A nanobody against a PqqD family protein

The surface covered by this nanobody lay on a PqqD family protein from Hyphomicrobiales, possibly one domain of a longer chain. It comprised helical faces, a stretch of strand and neighboring loops, mixing charged, polar and hydrophobic side chains. All structures and binding outcomes were estimated by computation, and none was measured.

Target: MPVDAQCLANSARAYAVSYRRIDGLECNELPEGCVVYDQAREQVHYLNRTATAVLDLCDGNRDADAIADLLQSVFSLPTPPRSDVADCLAALASQGLIEHRP

Starting nanobody: EVQLVESGGGLVQAGGSLRLSCAASGRTLSTVTVGWFRQAPGKERTFVARIERFFGDTYYADSVKGRFTISRDNAKNTVYLQMNSLKPEDTAIYYCAADENDRPDDDYDYWGQGTQVTVSS

Co-folded model of the target and the binder:
Amino acid sequence: MPVDAQCLANSARAYAVSYRRIDGLECNELPEGCVVYDQAREQVHYLNRTATAVLDLCDGNRDADAIADLLQSVFSLPTPPRSDVADCLAALASQGLIEHRP
Amino acid sequence: EVQLVESGGGLVQAGGSLRLSCAASGRTLSTVTVGWFRQAPGKERTFVARIERFFGDTYYADSVKGRFTISRDNAKNTVYLQMNSLKPEDTAIYYCAADENDRPDDDYDYWGQGTQVTVSS
Repeated sequence: MPVDAQCLANSARAYAVSYRRIDGLECNELPEGCVVYDQAREQVHYLNRTATAVLDLCDGNRDADAIADLLQSVFSLPTPPRSDVADCLAALASQGLIEHRP
Repeated sequence: EVQLVESGGGLVQAGGSLRLSCAASGRTLSTVTVGWFRQAPGKERTFVARIERFFGDTYYADSVKGRFTISRDNAKNTVYLQMNSLKPEDTAIYYCAADENDRPDDDYDYWGQGTQVTVSS
């Protein structure tokens, strides 16, 4: 079963210029995360639950600080996970799954 | 190229403690899942513990829960395995391994050479 619409980037054209999932990704839920199929490159990526959550939040409307603040709230963390989010975003970008808009 | 070097192995009496280190070059360890595995003489290599990439969630084999702690020091690019309340059955070669993906199996991308841990009774 394909994952729900949360794995697909909303095509929000708001003025946020931070991080956006590329088009054409298909996310399939696993117990511990997801399998992301990049149709254009015919590549498969495995993401754990927290990396999946970061990818889901890359909707074109959020910068890294906003993602970290939201994850702090969602996971009830004592502080925003800014360093972990930055590392995860860099890895997702290097895998070609997201883009950063200045 | 990713290189993993284990250290901290040695001889220790039962009930003692030892801390293993896994230092990496060629990759930032927070961007890979790092696992410890061990292989006793004549036995298959088995999972001990792992720390997942990015947010650092940890997992342990039942045989070591409550006694072993895996941790990551990002400033030193090093993963540690703190082993307390050691038993003779913990005697093995301990391997550090790293995986660039979050696959649910133990087929990791990179492996160190191993460090011997010997627990005397």

Numbering ran sequentially along each chain, without an antibody scheme. Every mutation was in the binder, and each candidate was compared with its parent, the best design up to that point.

(1) The first candidate carried p.Arg53Leu, and predicted binding worsened. In CDR2, Arg53 had hydrogen-bonded to the backbone of target Tyr46, which a leucine side chain cannot do. No reliable pose emerged, so the starting design remained the parent.

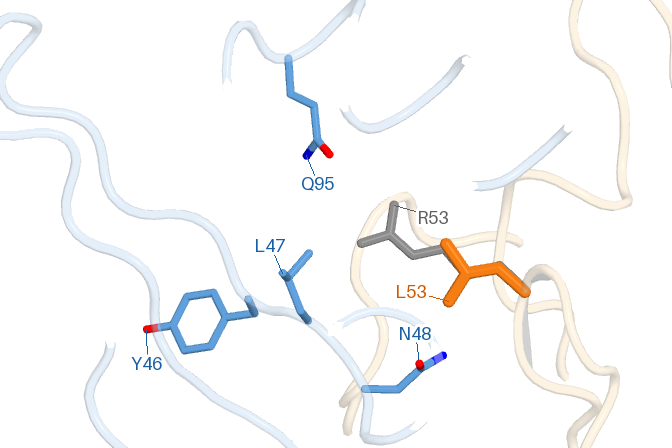
p.Arg53Leu overlaid on the parent's pose near target Tyr46 and Asn48, with the old side chain gray, the new one orange and target residues blue. These views use one predicted model apiece and draw its polar contacts as dashes; the text follows the consensus of the predictions, so the two can differ.

(2) With p.Phe54Leu in CDR2, the binder was expected to bind less well. Phe54 had rested on helical target residues Ala51, Asp87, Cys88 and Ala91. The candidate's placement was uncertain, but leucine may have covered this patch less fully than a flat ring.

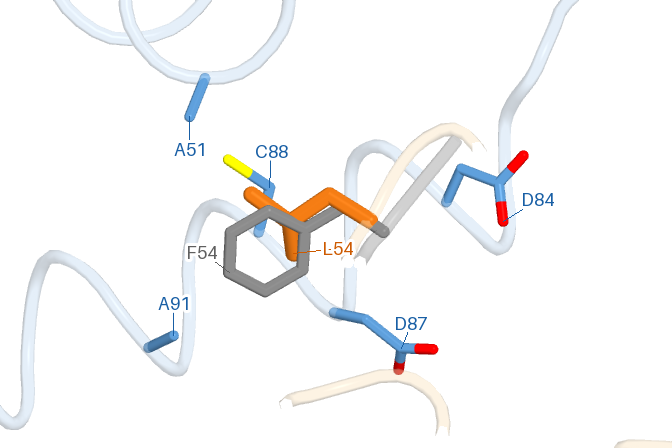
p.Phe54Leu on the parent's pose, beside target Ala51, Asp87, Cys88 and Ala91.

(3) The pair p.Arg50Tyr and p.Asp102Glu was evaluated, and the computed verdict was unfavorable. Arg50 in CDR2 had formed a salt bridge with target Glu32. Asp102 in CDR3 had lain against target Leu47 and Asn48, hydrogen-bonding to the latter's backbone and side chain. Either the lost positive charge or the lengthened acid could explain the result; the pose was unresolved.

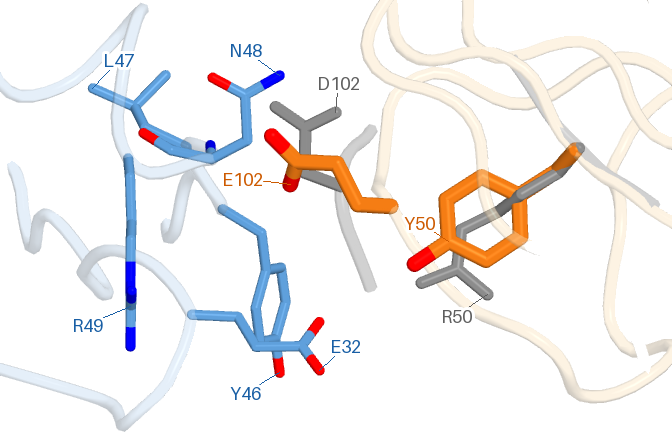
p.Arg50Tyr and p.Asp102Glu on the parent's pose, near target Glu32 and Asn48.

(4) The p.Asn101Tyr candidate was predicted to associate less readily than the parent. In CDR3, Asn101 had only grazed target Tyr46 and Gln95, and tyrosine yielded no dependable pose. Such faint contacts did not explain the loss.

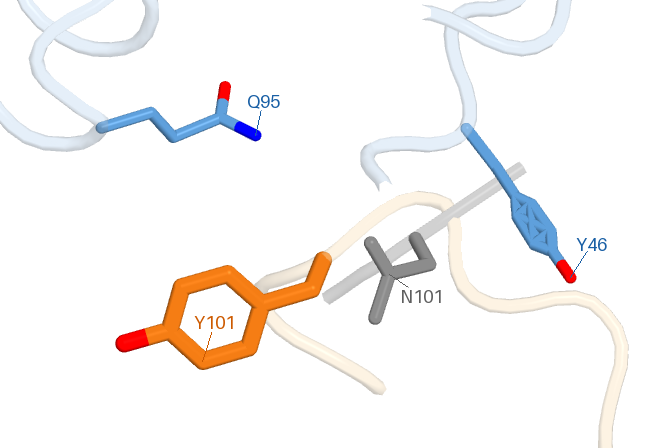
p.Asn101Tyr beside target Tyr46 and Gln95.

(5) For p.Asp102Phe, the predicted outcome was a loss of affinity. The model could not settle on a pose, but a phenyl ring could not have reproduced aspartate's hydrogen bonds to target Asn48.

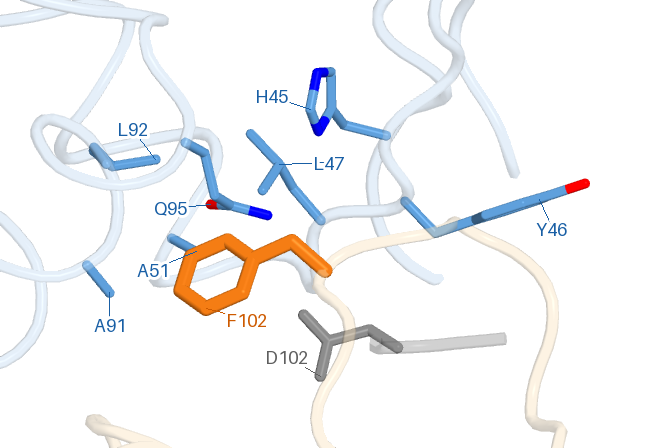
p.Asp102Phe on the parent's pose, near target Tyr46, Leu47 and Leu92.

(6) Bearing p.Arg53His, the binder engaged the modelled target less readily, in no well-defined orientation. Histidine is polar, yet like leucine it may have lacked arginine's reach to the backbone of target Tyr46. The starting design was still the parent.

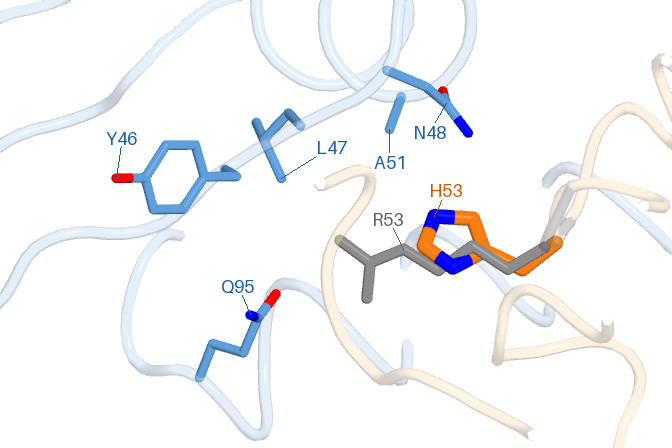
p.Arg53His on the parent's pose, near target Tyr46 and Asn48.

(7) Next came p.Phe55Leu in CDR2, and predicted binding improved greatly. Phe55 had contacted target Thr50, Val54, Leu71, Pro81, Asp84 and Val85. Leucine kept Thr50, Pro81 and Asp84, and traded the others for Phe75 and Leu77. Meanwhile, binder Phe54 left target Ala51 and Ala91 and gained Thr50. The smaller, branched side chain probably let both residues seat better on this largely hydrophobic surface. This candidate became the parent.

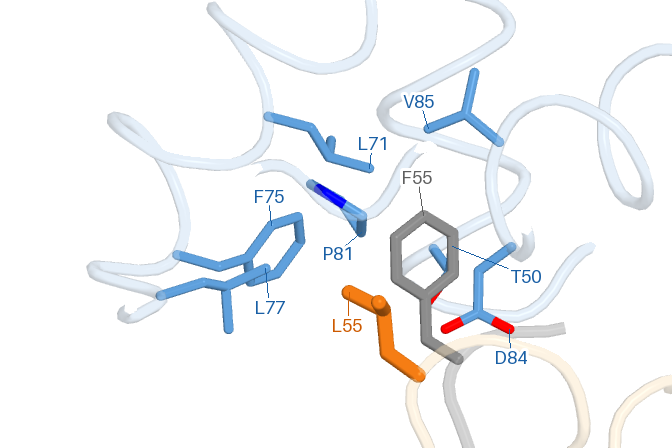
p.Phe55Leu among target Thr50, Phe75, Leu77, Pro81 and Asp84.

(8) With p.Phe54Ile in place, the binder was expected to bind far worse, and its pose was uncertain. The parent's ring had lain on target Thr50, Asp87 and Cys88. As with leucine, hydrophobicity alone seemed insufficient here.

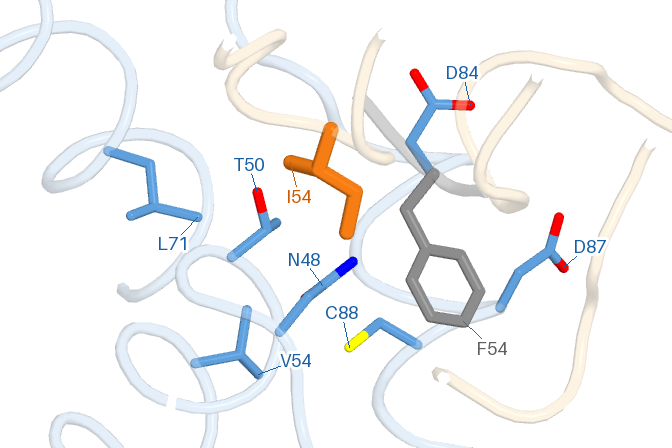
p.Phe54Ile near target Thr50, Asp87 and Cys88.

(9) Assessed together, p.Tyr59Val and p.Asp102Thr drew a strongly unfavorable prediction. Tyr59 in CDR2 had leaned on target Glu32, while Asp102 had touched target Tyr46, Leu47 and Asn48 and bonded to the Asn48 backbone. Both replacements might have fallen short of these partners, but no trustworthy pose emerged and their effects were inseparable.

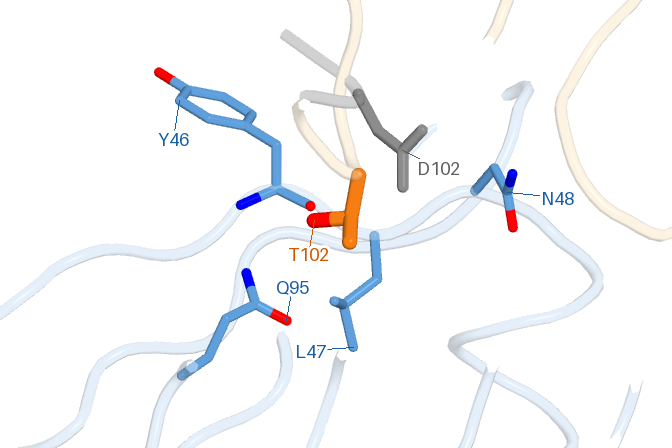
p.Asp102Thr on the parent's pose, beside target Tyr46, Leu47 and Asn48.

(10) The p.Asp102Tyr candidate was modelled as associating far less readily than the parent, without a settled pose. Tyrosine's hydroxyl, at the end of a bulky ring, was presumably ill placed to replace aspartate's bond to the backbone of target Asn48.

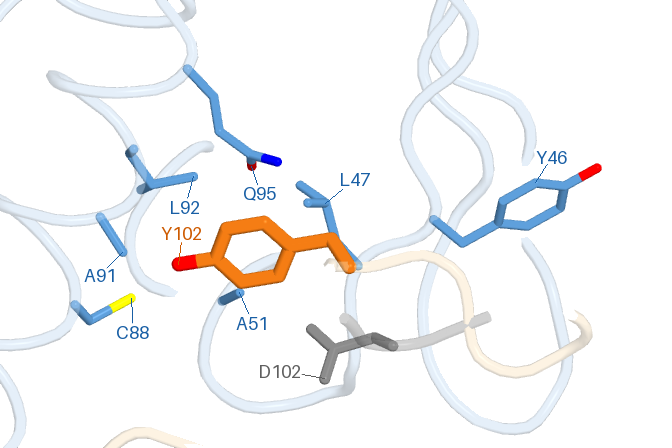
p.Asp102Tyr near target Tyr46, Leu47 and Gln95.

(11) For p.Leu55Tyr, the prediction was a large loss of affinity. The binder adopted a different pose, in which tyrosine kept target Thr50 and Phe75, gained Arg49 and Ala53, and left Leu77, Pro81 and Asp84. The leucine site apparently accommodated a large, polar-tipped ring poorly.

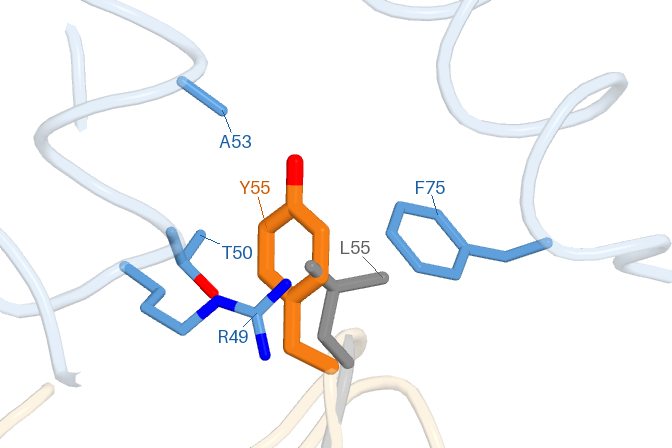
p.Leu55Tyr with the parent laid onto the new pose, near target Arg49, Thr50, Ala53 and Phe75.

(12) Given p.Asp102Glu and p.Arg103Val in CDR3, the binder was predicted to bind much less readily. Valine touched target Tyr46, as arginine had. Glutamate retained the packing on target Tyr46, Leu47 and Asn48 but lost the hydrogen bond to the Asn48 backbone. Its extra methylene was a plausible cause, though neither mutation was tested alone.

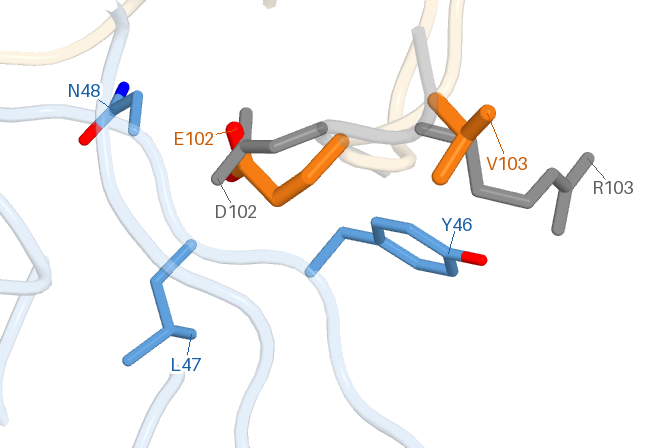
p.Asp102Glu and p.Arg103Val beside target Tyr46, Leu47 and Asn48.

(13) Then came p.Asp102Ile, and computed binding worsened sharply. No pose was secure, but isoleucine offered no acceptor for the backbone of target Asn48, suggesting that ring bulk was not the only problem here. The candidate 7 design remained the parent.

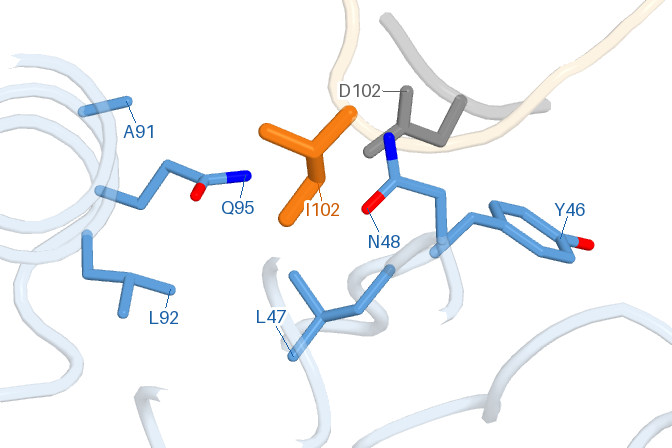
p.Asp102Ile on the parent's pose, near target Tyr46, Leu47 and Asn48.

(14) With p.Glu52Asp in CDR2, the binder was expected to bind better. Glu52 had touched target Asn48 while holding its negative charge close to target Glu32. The shorter aspartate kept the contact without that close approach, probably easing repulsion. The mutation was carried forward.

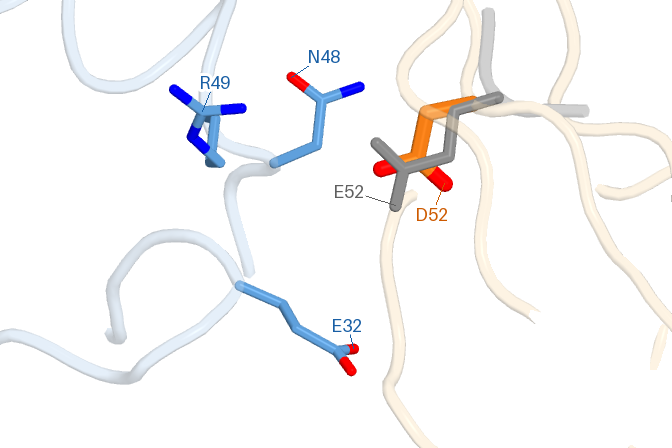
p.Glu52Asp near target Glu32, Asn48 and Arg49.

(15) The combination of p.Asp52Phe and p.Phe54Met was computed to be strongly unfavorable and could not be placed reliably. A ring replaced the small acid against target Asn48, and a flexible chain replaced the ring on target Thr50, Asp87 and Cys88. Either could have spoiled the fit.

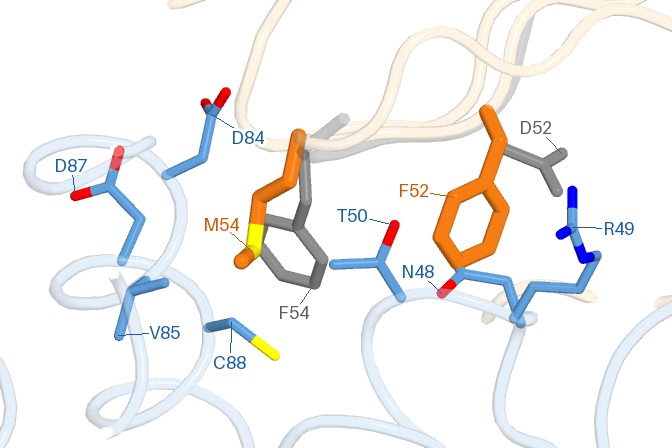
p.Asp52Phe and p.Phe54Met on the parent's pose, near target Asn48, Thr50 and Cys88.

(16) The candidate with p.Thr31Ile and p.Arg103Pro was predicted to associate more readily than the parent. In CDR1, isoleucine lay against target Asp87, as threonine had. Arg103 had touched target Tyr46, whereas proline made no persistent contact. Proline may have stiffened CDR3, but the contacts did not explain the gain, and neither mutation could be credited alone. Both entered the new parent.

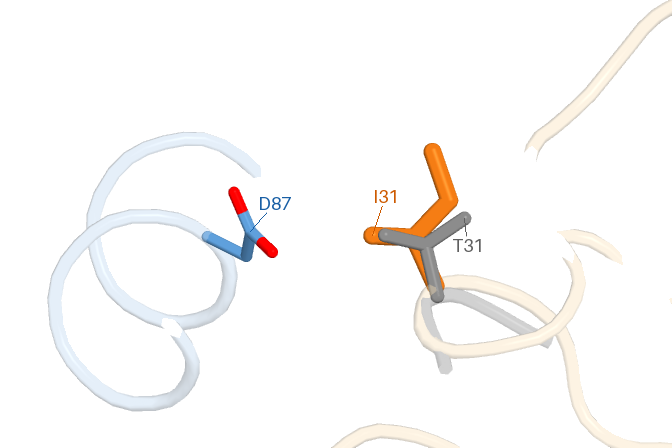
p.Thr31Ile beside target Asp87.

(17) For p.Phe54Val with p.Asp102Ser, the predicted outcome was a steep loss of affinity, with an indeterminate pose. Valine offered less surface to target Thr50, Asp87 and Cys88, and serine may have been too short for aspartate's hydrogen bonds to target Asn48. Their shares of the loss were unknown.

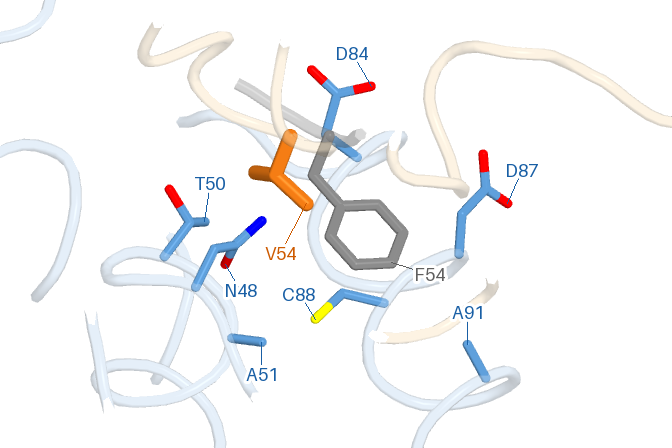
p.Phe54Val near target Thr50, Asp87 and Cys88.

(18) Carrying the reversion p.Leu55Phe, the binder engaged the modelled target far less readily and lacked a dependable pose. Leucine had nestled among target Thr50, Phe75, Leu77, Pro81 and Asp84. Because phenylalanine also fared poorly, ring size or shape, beyond tyrosine's hydroxyl, seemed to be the difficulty.

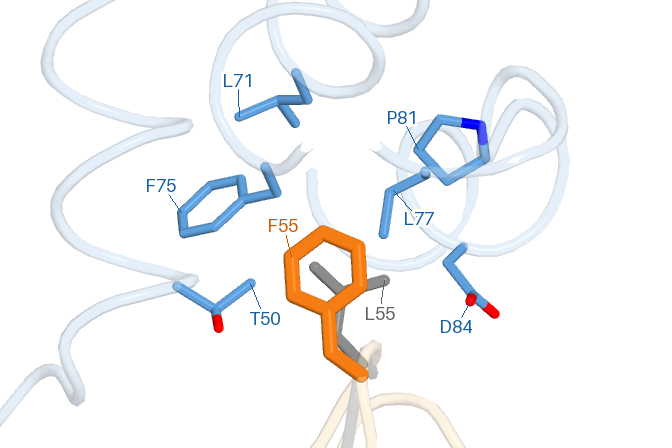
p.Leu55Phe among target Thr50, Phe75, Leu77 and Pro81.

Candidate 16 was the best overall, combining p.Thr31Ile, p.Glu52Asp, p.Phe55Leu and p.Arg103Pro. It had a confidently modelled interface and was predicted to bind far better than the starting design.

Final nanobody: EVQLVESGGGLVQAGGSLRLSCAASGRTLSIVTVGWFRQAPGKERTFVARIDRFLGDTYYADSVKGRFTISRDNAKNTVYLQMNSLKPEDTAIYYCAADENDPPDDDYDYWGQGTQVTVSS

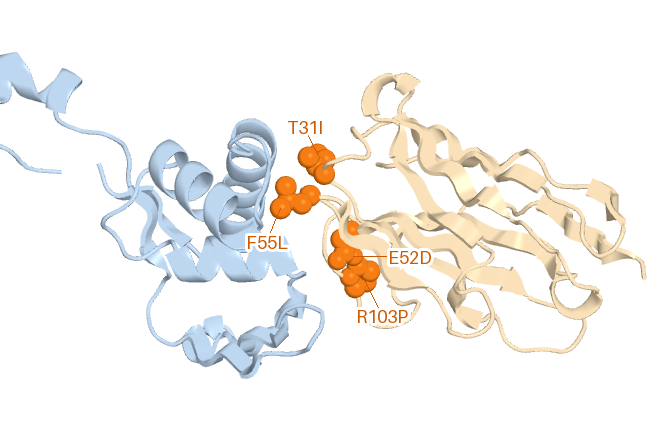
The final complex, with the target pale blue, the binder pale orange and side chains that differ from the start as orange spheres.

The predictions favored a binder anchored by CDR2, with an aromatic and an aliphatic side chain side by side: Phe54 on target Thr50, Asp87 and Cys88, and Leu55 reaching target Phe75, Leu77 and Pro81. In CDR3 they favored Asp102, a short acid hydrogen-bonded to target Asn48. Arginine was preferred at binder position 53, although in the final model that residue bonded through its backbone to target Asn48.

Around this core, binder Arg50 and Asp57 formed salt bridges with target Glu32 and Arg49, respectively, and binder Asp52 touched target Asn48. Binder Ile31, Tyr59 and Pro104 rested on target Asp87, Glu32 and Tyr46, in that order. Ile31 and Pro103 were favored only as a pair.

The predictions argued against aliphatic replacements at binder positions 53 and 54, histidine at 53, aromatic rings at 55, tyrosine at 101, bulky or nonpolar residues at 102, and a long acid at 52 that brought its charge close to target Glu32.